# Mutating a nanobody against a Pseudomonas AprI/Inh family metalloprotease inhibitor

Target sequence: MLLAFGVSGVAMADSQVLPRASEVAGRWQAKSQAGANCSFELQEKDRAVLDPQHCLTSILGFVANSWLVQPDGIVIAGAGLAMPMLFSRRDAGRYSARSKAGVTLWIERGDY

Starting nanobody: DVQLQESGGGSVQAGGSLTLSCTASGLISDMYVTGWYRQAPGKERELIATIFFRDTTMYKDSVQGRFIITRDNTGDNTKSTVTLQMNRLKPEDTAVYYCNTYEVKTEEQTWGQGTRVTVSS

Predicted structure:
């Protein structure tokens, strides 16, 4: 199902219905253009991030603690939503962001 | 339910400024996120500025440094006014601008009806 980013009034390819936190929560993989590849979890409770391998910390340069769904993707941020980073939707289950240095970062649903 | 009231659109010459307002009422907590989106004719709606519930902001590269999103932190937590100050406007900024409010606890988003901005040379 495609989600539209526009105002609905005609048959458009994208819908503006956001997925629920319970639908996004679960196991994910983080990857970077520089070669990092590791697992993390998005928890529905408290919108918490579990990053036991410090994968997101290594990739982002800050400790990831919180996440939110937005119309355009998933925001991952530090404590109290410090330093928010939007991972924009690319495909079903695949999101990307660019670091300040221009390195592409991905997060994807894991099998984990 | 959250209700949004948008204002501030209109026509301006290139180089000019406009301020858009989005007032959300019916919020149940201080945990909400407001974004400004725009849609030019024939294009998909795009997110251009976001303000989070601790006033942290994000901007799309094309508006960074020209647009400023702010929140009025006065009043009760059931009402929020967010403004988008748009400076050094260009013809390519011509679009319908929409605010969106996402309430974290209810997981509901609400869209404004849209405000037309036209920038002429």
């Amino acid at each position: 199902m495609l989600l539209a980013f526009g105002v609905s009034g005609v048959a458009m390819a994208d819908s503006q219905v956001l997925p629920r936190a319970s639908e996004v929560a679960g196991r994910w993989q983080a990857k970077s253009q520089a070669g990092a590849n590791c697992s993390f979890e998005l928890q529905e409770k408290d919108r918490a991030v579990l990053d036991p391998q410090h994968c997101l910390t290594s990739i982002l340069g800050f400790v990831a603690n919180s996440w939110l769904v937005q119309p355009d993707g998933i925001v991952i941020a530090g404590a109290g939503l410090a330093m928010p980073m939007l991972f924009s939707r690319r495909d079903a289950g695949r999101y990307s962001a660019r670091s300040k240095a221009g390195v592409t970062l991905w997060i994807e649903r894991g099998d984990y | 339910d959250v209700q949004l009231q948008e204002s501030g659109g209109g026509s301006v010459q290139a180089g000019g400024s406009l301020t858009l307002s989005c007032t959300a009422s019916g919020l149940i907590s201080d945990m909400y996120v407001t974004g400004w989106y725009r849609q030019a004719p024939g294009k998909e709606r795009e997110l251009i500025a976001t303000i989070f519930f601790r006033d942290t902001t994000m901007y799309k590269d094309s508006v960074q440094g020209r647009f400023i999103i702010t929140r009025d932190n006065t009043g009760d937590n059931t009402k929020s006014t967010v403004t988008l100050q748009m400076n050094r406007l260009k013809p390519e900024d011509t679009a319908v601008y929409y605010c969106n409010t996402y309430e974290v606890k209810t997981e509901e988003q609400t869209w404004g009806q849209g405000t037309r901005v036209t920038v002429s040379s």

The site on the inhibitor includes a stretch from Gln16 to Ala21, Arg47, a segment from Leu68 to Asp72, and a largely hydrophobic patch made of Val75 and residues from Gly80 to Leu86. Numbering is sequential along each chain, without an antibody numbering scheme.

All structures and effects on binding here are computed, and none has been tested experimentally. Each round makes one nanobody mutation in the baseline, meaning the best design so far.

## CDR2 near target Pro84

Round 1. Is the p.Thr56Ile variant an improvement over the baseline for binding the target?

Prediction: No, it is a step backward. Thr56 rests against target Pro84, whereas isoleucine leans on target Leu81. The threonine hydroxyl may suit this spot better than extra hydrocarbon, though the contacts do not settle the cause.

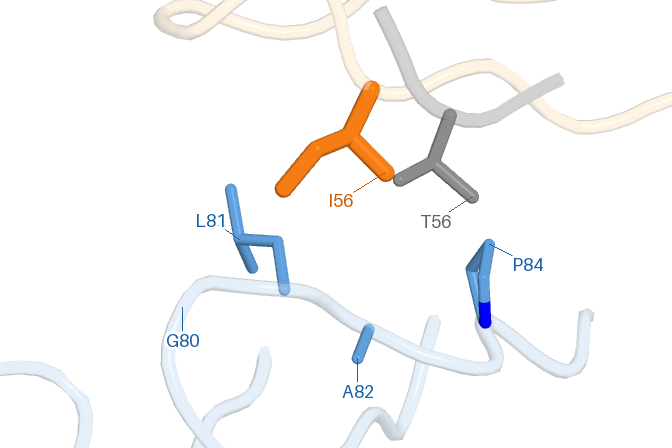
Close-up of p.Thr56Ile near target Leu81 and Pro84, with the old side chain gray, the new one orange and target residues blue. Dashes in these pictures mark polar contacts in a single prediction; the text counts only contacts that most of the models share.

## CDR3 and the target's arginines

Round 2. Does the p.Glu107Asp variant retain, exceed or fall short of the baseline's binding?

Prediction: It falls far short. Despite lying near the like-charged target Glu44, Glu107 forms a salt bridge with target Arg47, and both touches and hydrogen-bonds to target Arg20 and Ala21. The aspartate variant has no reliable binding mode. It keeps the charge but is one carbon shorter, so reach probably matters.

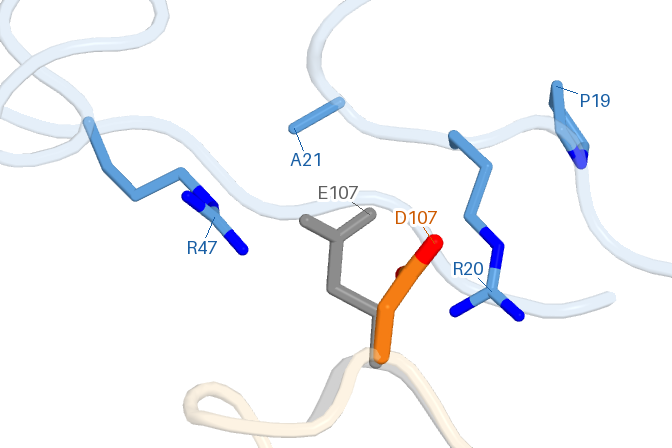
The p.Glu107Asp variant laid onto the baseline pose, beside target Arg20, Ala21 and Arg47.

Round 3. In the model, does p.Glu107Met tighten or loosen the complex?

Prediction: It loosens it greatly, leaving the nanobody's placement uncertain. Methionine has roughly the length of glutamate but no carboxylate to pair with target Arg47. Length alone appears insufficient.

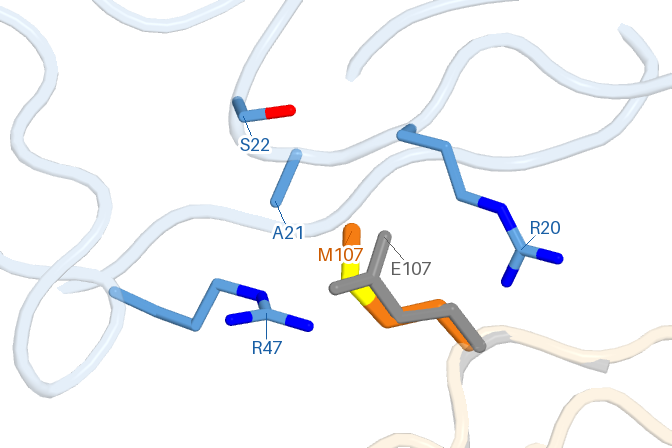
The p.Glu107Met variant superposed on the baseline pose, near target Arg20, Ala21 and Arg47.

Round 4. Is p.Val104Trp an upgrade?

Prediction: No, a major downgrade. Val104 hydrogen-bonds through its backbone to target Arg47 and sets its side chain against target Leu68. With tryptophan, no dependable complex emerges, plausibly because the large indole ring cannot fit there.

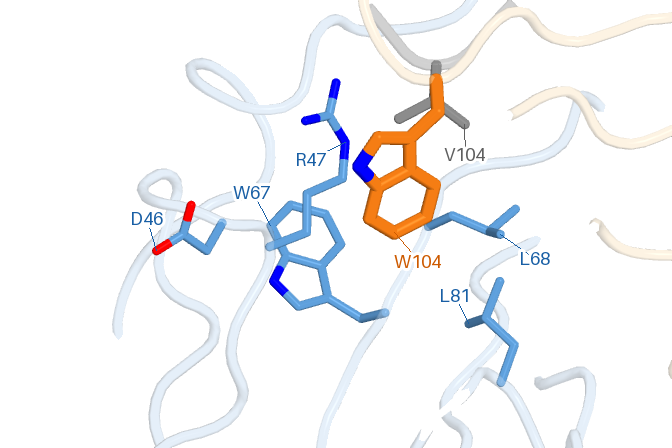
Close-up of p.Val104Trp with target Arg47, Trp67 and Leu68.

Round 5. Does p.Glu107Val improve on the baseline?

Prediction: No, it is a long step backward, with no trustworthy pose. Short, branched and uncharged, valine cannot reproduce the salt bridge to target Arg47. Taken together, the substitutions at 107 suggest a need for both charge and reach.

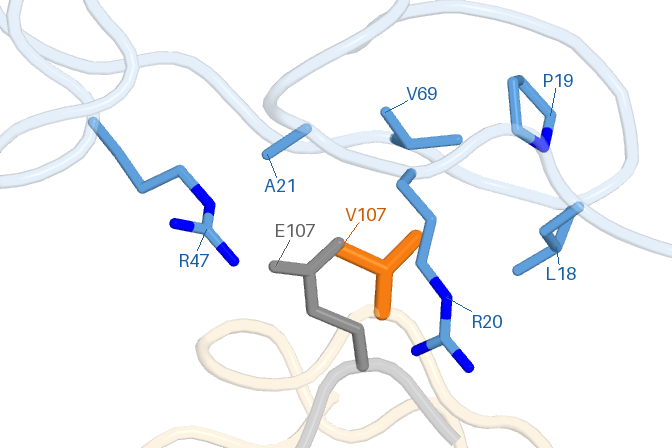
The p.Glu107Val variant placed on the baseline pose, near target Arg20, Ala21 and Arg47.

## The target's hydrophobic patch and Leu68

Round 6. Does p.Phe52Ser retain, exceed or fall short of baseline binding?

Prediction: It falls short by a wide margin. The Phe52 ring in CDR2 nestles among target Val75, Leu81 and Pro84, while the serine variant cannot be placed with confidence. A small polar side chain presumably leaves this greasy surface uncovered.

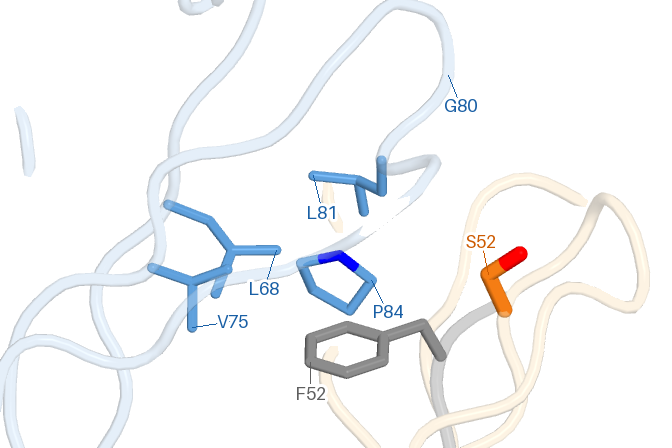
Close-up of p.Phe52Ser among target Val75, Leu81 and Pro84.

Round 7. Does p.Val104Leu tighten or loosen the modelled complex?

Prediction: Neither; binding is about the same, and valine stays. Leucine preserves the backbone hydrogen bond to target Arg47 but loses the contact with target Leu68. That contact seems dispensable, provided the side chain is modest enough to leave the backbone in place.

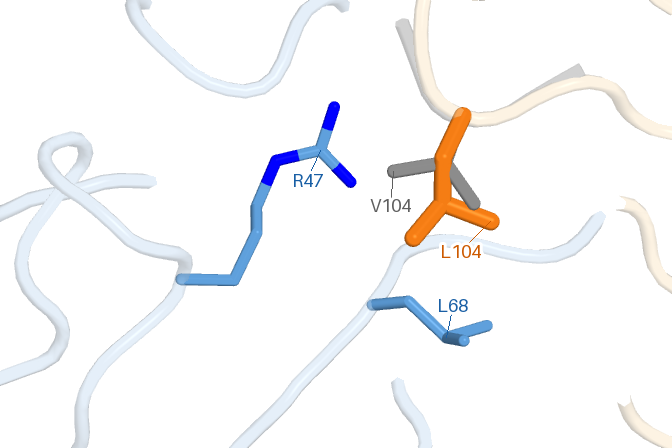
Close-up of p.Val104Leu between target Arg47 and Leu68.

Round 8. Is p.Met58Ser an upgrade?

Prediction: No, a severe downgrade. Met58 in CDR2 lies along target Pro84, Met85 and Leu86, and serine yields no convincing docked arrangement. As at position 52, the likely cost is the loss of nonpolar bulk against a nonpolar surface.

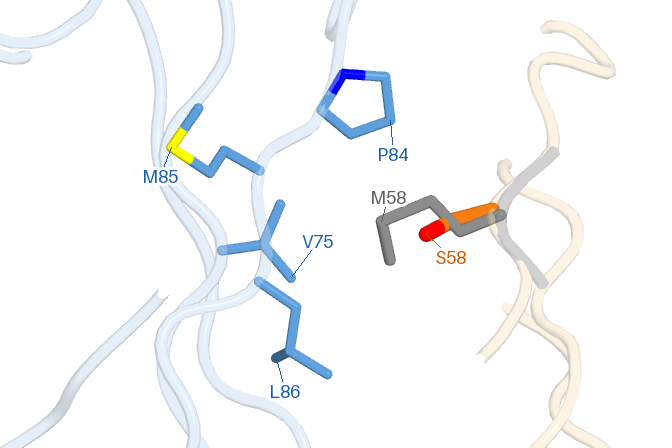
Close-up of p.Met58Ser alongside target Pro84, Met85 and Leu86.

## CDR3 around target Leu18

Round 9. Is the p.Tyr102Asp variant an improvement over the baseline?

Prediction: No, it is much worse. Tyr102 presses against target Leu18, whereas the aspartate variant has no well-defined binding mode. A short, charged side chain is probably a poor substitute for an aromatic ring next to leucine.

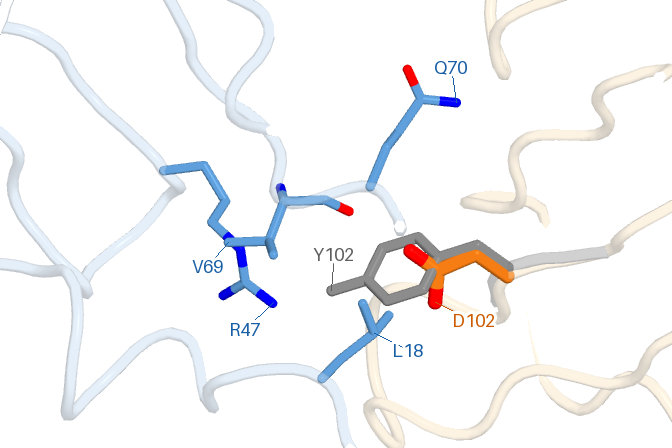
Close-up of p.Tyr102Asp with target Leu18, Arg47 and Val69.

Round 10. Does p.Gln109Asn retain, exceed or fall short of the baseline's binding?

Prediction: It exceeds it, and Asn109 enters the baseline. Both residues touch target Leu18, but asparagine adds a hydrogen bond to the backbone of target Gln16. Nanobody Glu107 also loses its close approach to target Glu44. The shorter amide may fit better here, although either change could contribute.

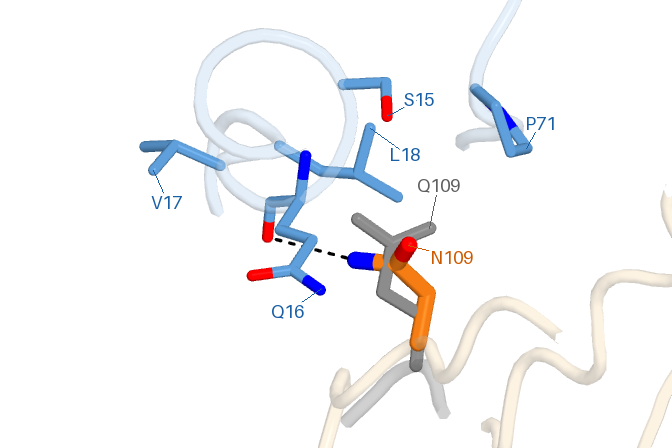
Close-up of p.Gln109Asn beside target Gln16 and Leu18.

Round 11. In the model, does p.Tyr102Arg tighten or loosen the complex?

Prediction: It loosens it considerably. Arginine keeps the contact with target Leu18 and reaches target Val69, hydrogen-bonding to its backbone. Nanobody Tyr37 gains a hydrogen bond to target Asp72, and nanobody Leu47 settles against the same residue, while nanobody Val33 loses its contact with target Gln70. The added contacts do not explain the decline, which may reflect losing the ring or placing a charge beside nonpolar residues.

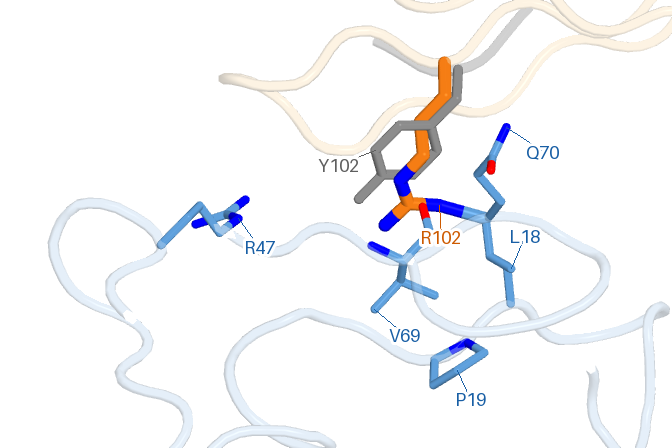
Close-up of p.Tyr102Arg near target Leu18, Val69 and Gln70.

## CDR2 along target Gly80 to Leu86

Round 12. Is p.Arg54Gly an upgrade?

Prediction: Yes, an upgrade, and Gly54 joins Asn109 in the baseline. Arg54 touches target Gly80, whereas glycine makes no persistent contact with the target. Contacts therefore cannot account for the gain. Arginine's length or positive charge may cost more than its packing returns.

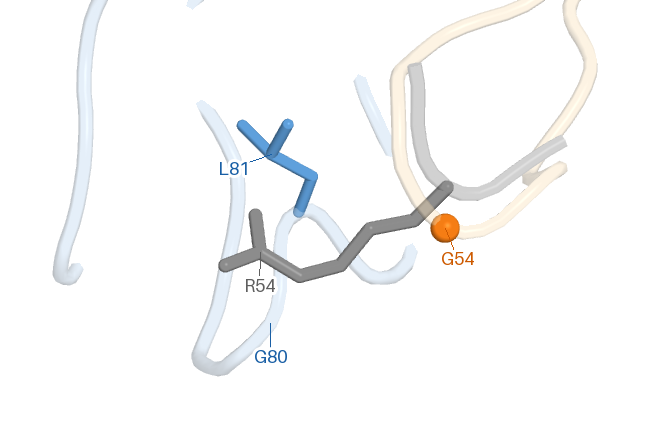
Close-up of p.Arg54Gly next to target Gly80 and Leu81.

Round 13. Does p.Met58Leu improve on the baseline?

Prediction: No, it is on par, so methionine stays. Leucine still meets target Pro84 but gives up target Met85 and Leu86. Compared with serine, this suggests that a sizeable hydrophobic group near target Pro84 matters more than methionine's full reach.

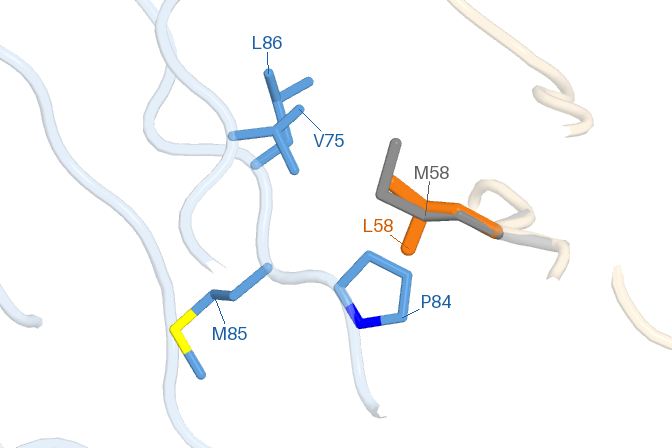
Close-up of p.Met58Leu with target Pro84, Met85 and Leu86.

## Target Leu18 and Gln70

Round 14. Does p.Tyr102Gln retain, exceed or fall short of baseline binding?

Prediction: It falls far short. Glutamine trades the packing against target Leu18 for a hydrogen bond to the backbone of target Val69. The nanobody shifts, bringing its Glu107 against target Arg47 and parting its Val33 from target Gln70. Since glutamine is neutral, unwanted charge cannot be the whole story at 102, and the missing ring is the likelier cause.

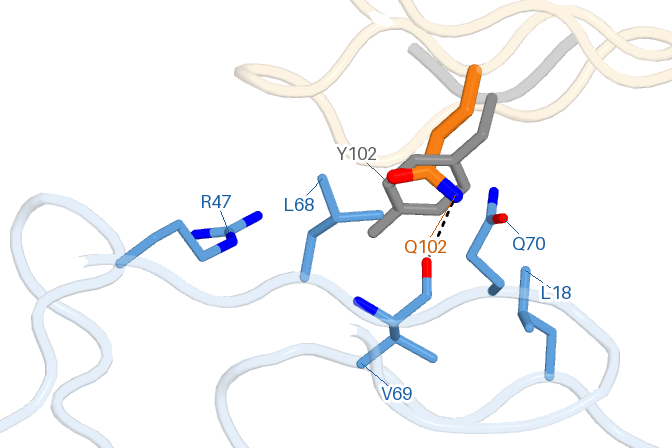
Close-up of p.Tyr102Gln with target Leu18, Val69 and Gln70.

Round 15. Does p.Val33Phe tighten or loosen the modelled complex?

Prediction: It loosens it sharply. Val33 in CDR1 sits against target Gln70, and phenylalanine leaves the pose unresolved. The space probably suits a compact side chain and is crowded by a ring.

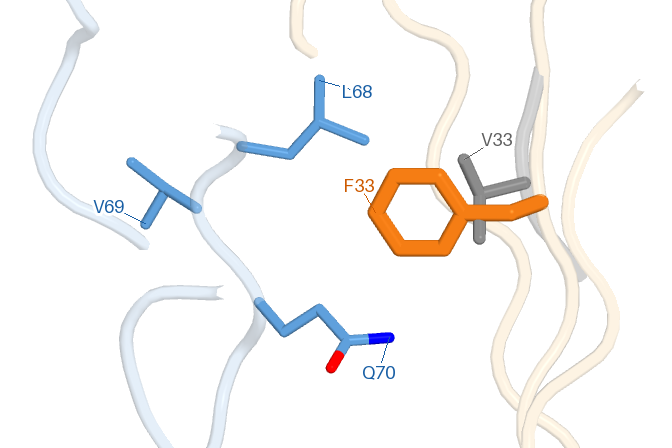
Close-up of p.Val33Phe near target Leu68, Val69 and Gln70.

Round 16. Is p.Asn109Asp an upgrade?

Prediction: No, more of a sidegrade, and asparagine is kept. Both residues lie against target Leu18, and the hydrogen bond to target Gln16 is absent from this baseline's model too. With the similarly sized aspartate doing as well, a short side chain may matter more here than its charge or that bond.

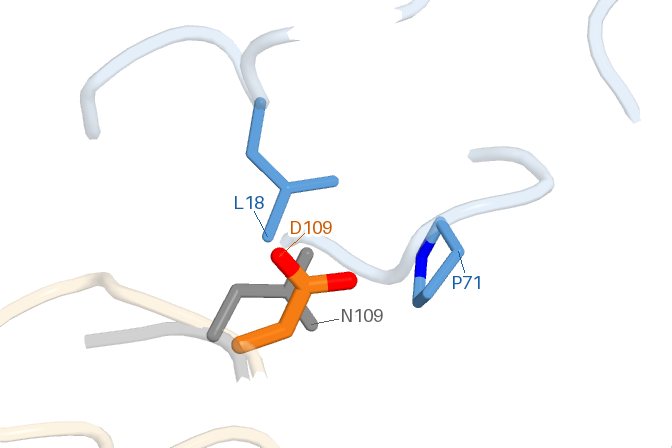
Close-up of p.Asn109Asp beside target Leu18 and Pro71.

Round 17. Is the p.Tyr102Lys variant an improvement over the baseline?

Prediction: No, it is a large setback, and no credible pose results. Lysine offers target Leu18 a flexible, charged chain in place of a flat ring. Acidic, basic and neutral polar replacements all fare badly, consistent with a need for tyrosine's broad aromatic surface.

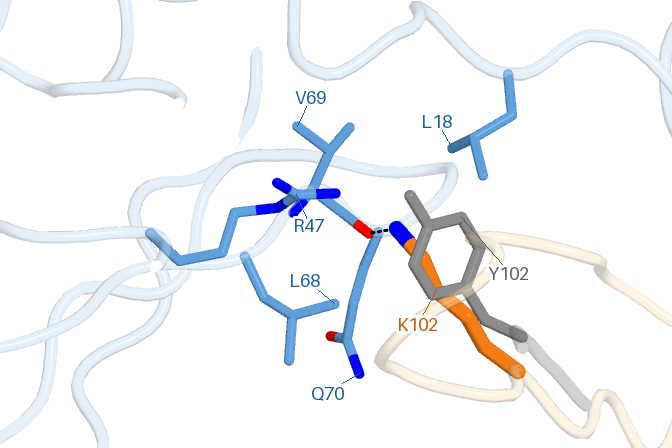
Close-up of p.Tyr102Lys near target Leu18, Arg47 and Val69.

## CDR2 beside target Gly80 and Leu81

Round 18. Does p.Gly54Glu retain, exceed or fall short of the baseline's binding?

Prediction: It exceeds it, and Glu54 is carried forward. Where glycine has no lasting contact, glutamate packs against target Gly80 and Leu81. Nanobody Thr56 moves from target Pro84 to target Leu81, touching it and hydrogen-bonding to its backbone, while nanobody Glu107 regains contact with target Ala21. Glu54 forms no salt bridge, so the gain may come from better seating of CDR2, without arginine's length or positive charge.

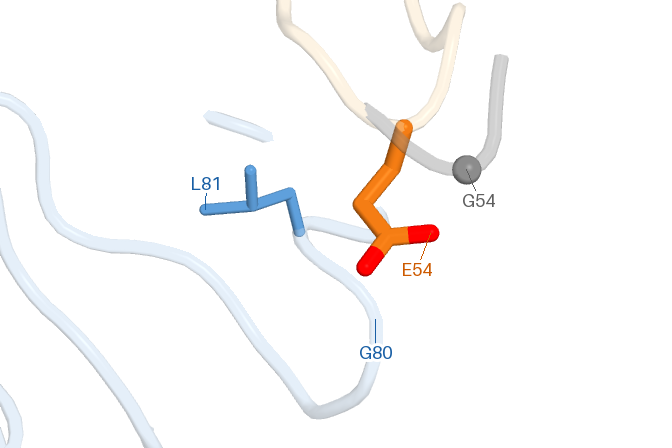
Close-up of p.Gly54Glu against target Gly80 and Leu81.

## The whole interface

The best design is p.Arg54Glu + p.Gln109Asn relative to the start. It is predicted to bind far better than the starting nanobody, with a confidently modelled interface.

Final nanobody: DVQLQESGGGSVQAGGSLTLSCTASGLISDMYVTGWYRQAPGKERELIATIFFEDTTMYKDSVQGRFIITRDNTGDNTKSTVTLQMNRLKPEDTAVYYCNTYEVKTEENTWGQGTRVTVSS

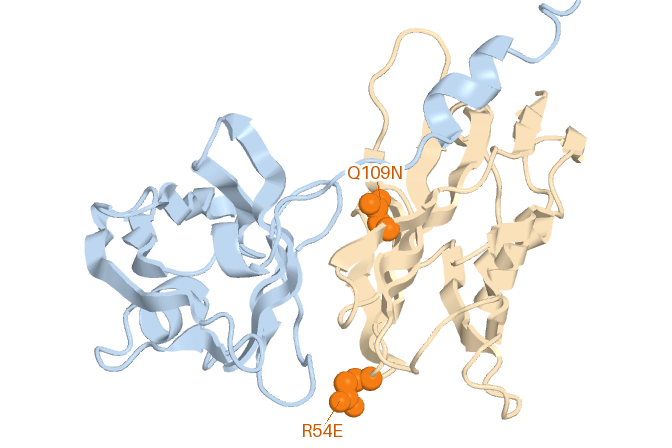
The final complex, with the target pale blue, the nanobody pale orange and the side chains that differ from the start shown as orange spheres.

In this model, nanobody Asn109 again hydrogen-bonds to target Gln16, and nanobody Glu107 is again close to target Glu44. The framework also contributes, though no round tests it: Tyr37 and Trp111 meet target Pro71, and Arg45 forms a salt bridge with target Asp72.

For this target, the predictions favor an interface carried by four nanobody positions. Phe52 covers the hydrophobic patch, methionine or leucine at 58 meets target Pro84, Tyr102 presents a ring to target Leu18, and Glu107 supplies the charge and reach for target Arg47. Around these, they favor valine at 33, valine or leucine at 104, a short asparagine or aspartate at 109, glutamate at 54 and threonine at 56.

They disfavor serine at 52 or 58, charged or amide side chains at 102, shorter or uncharged residues at 107, bulky aromatics at 33 or 104, arginine at 54 and isoleucine at 56.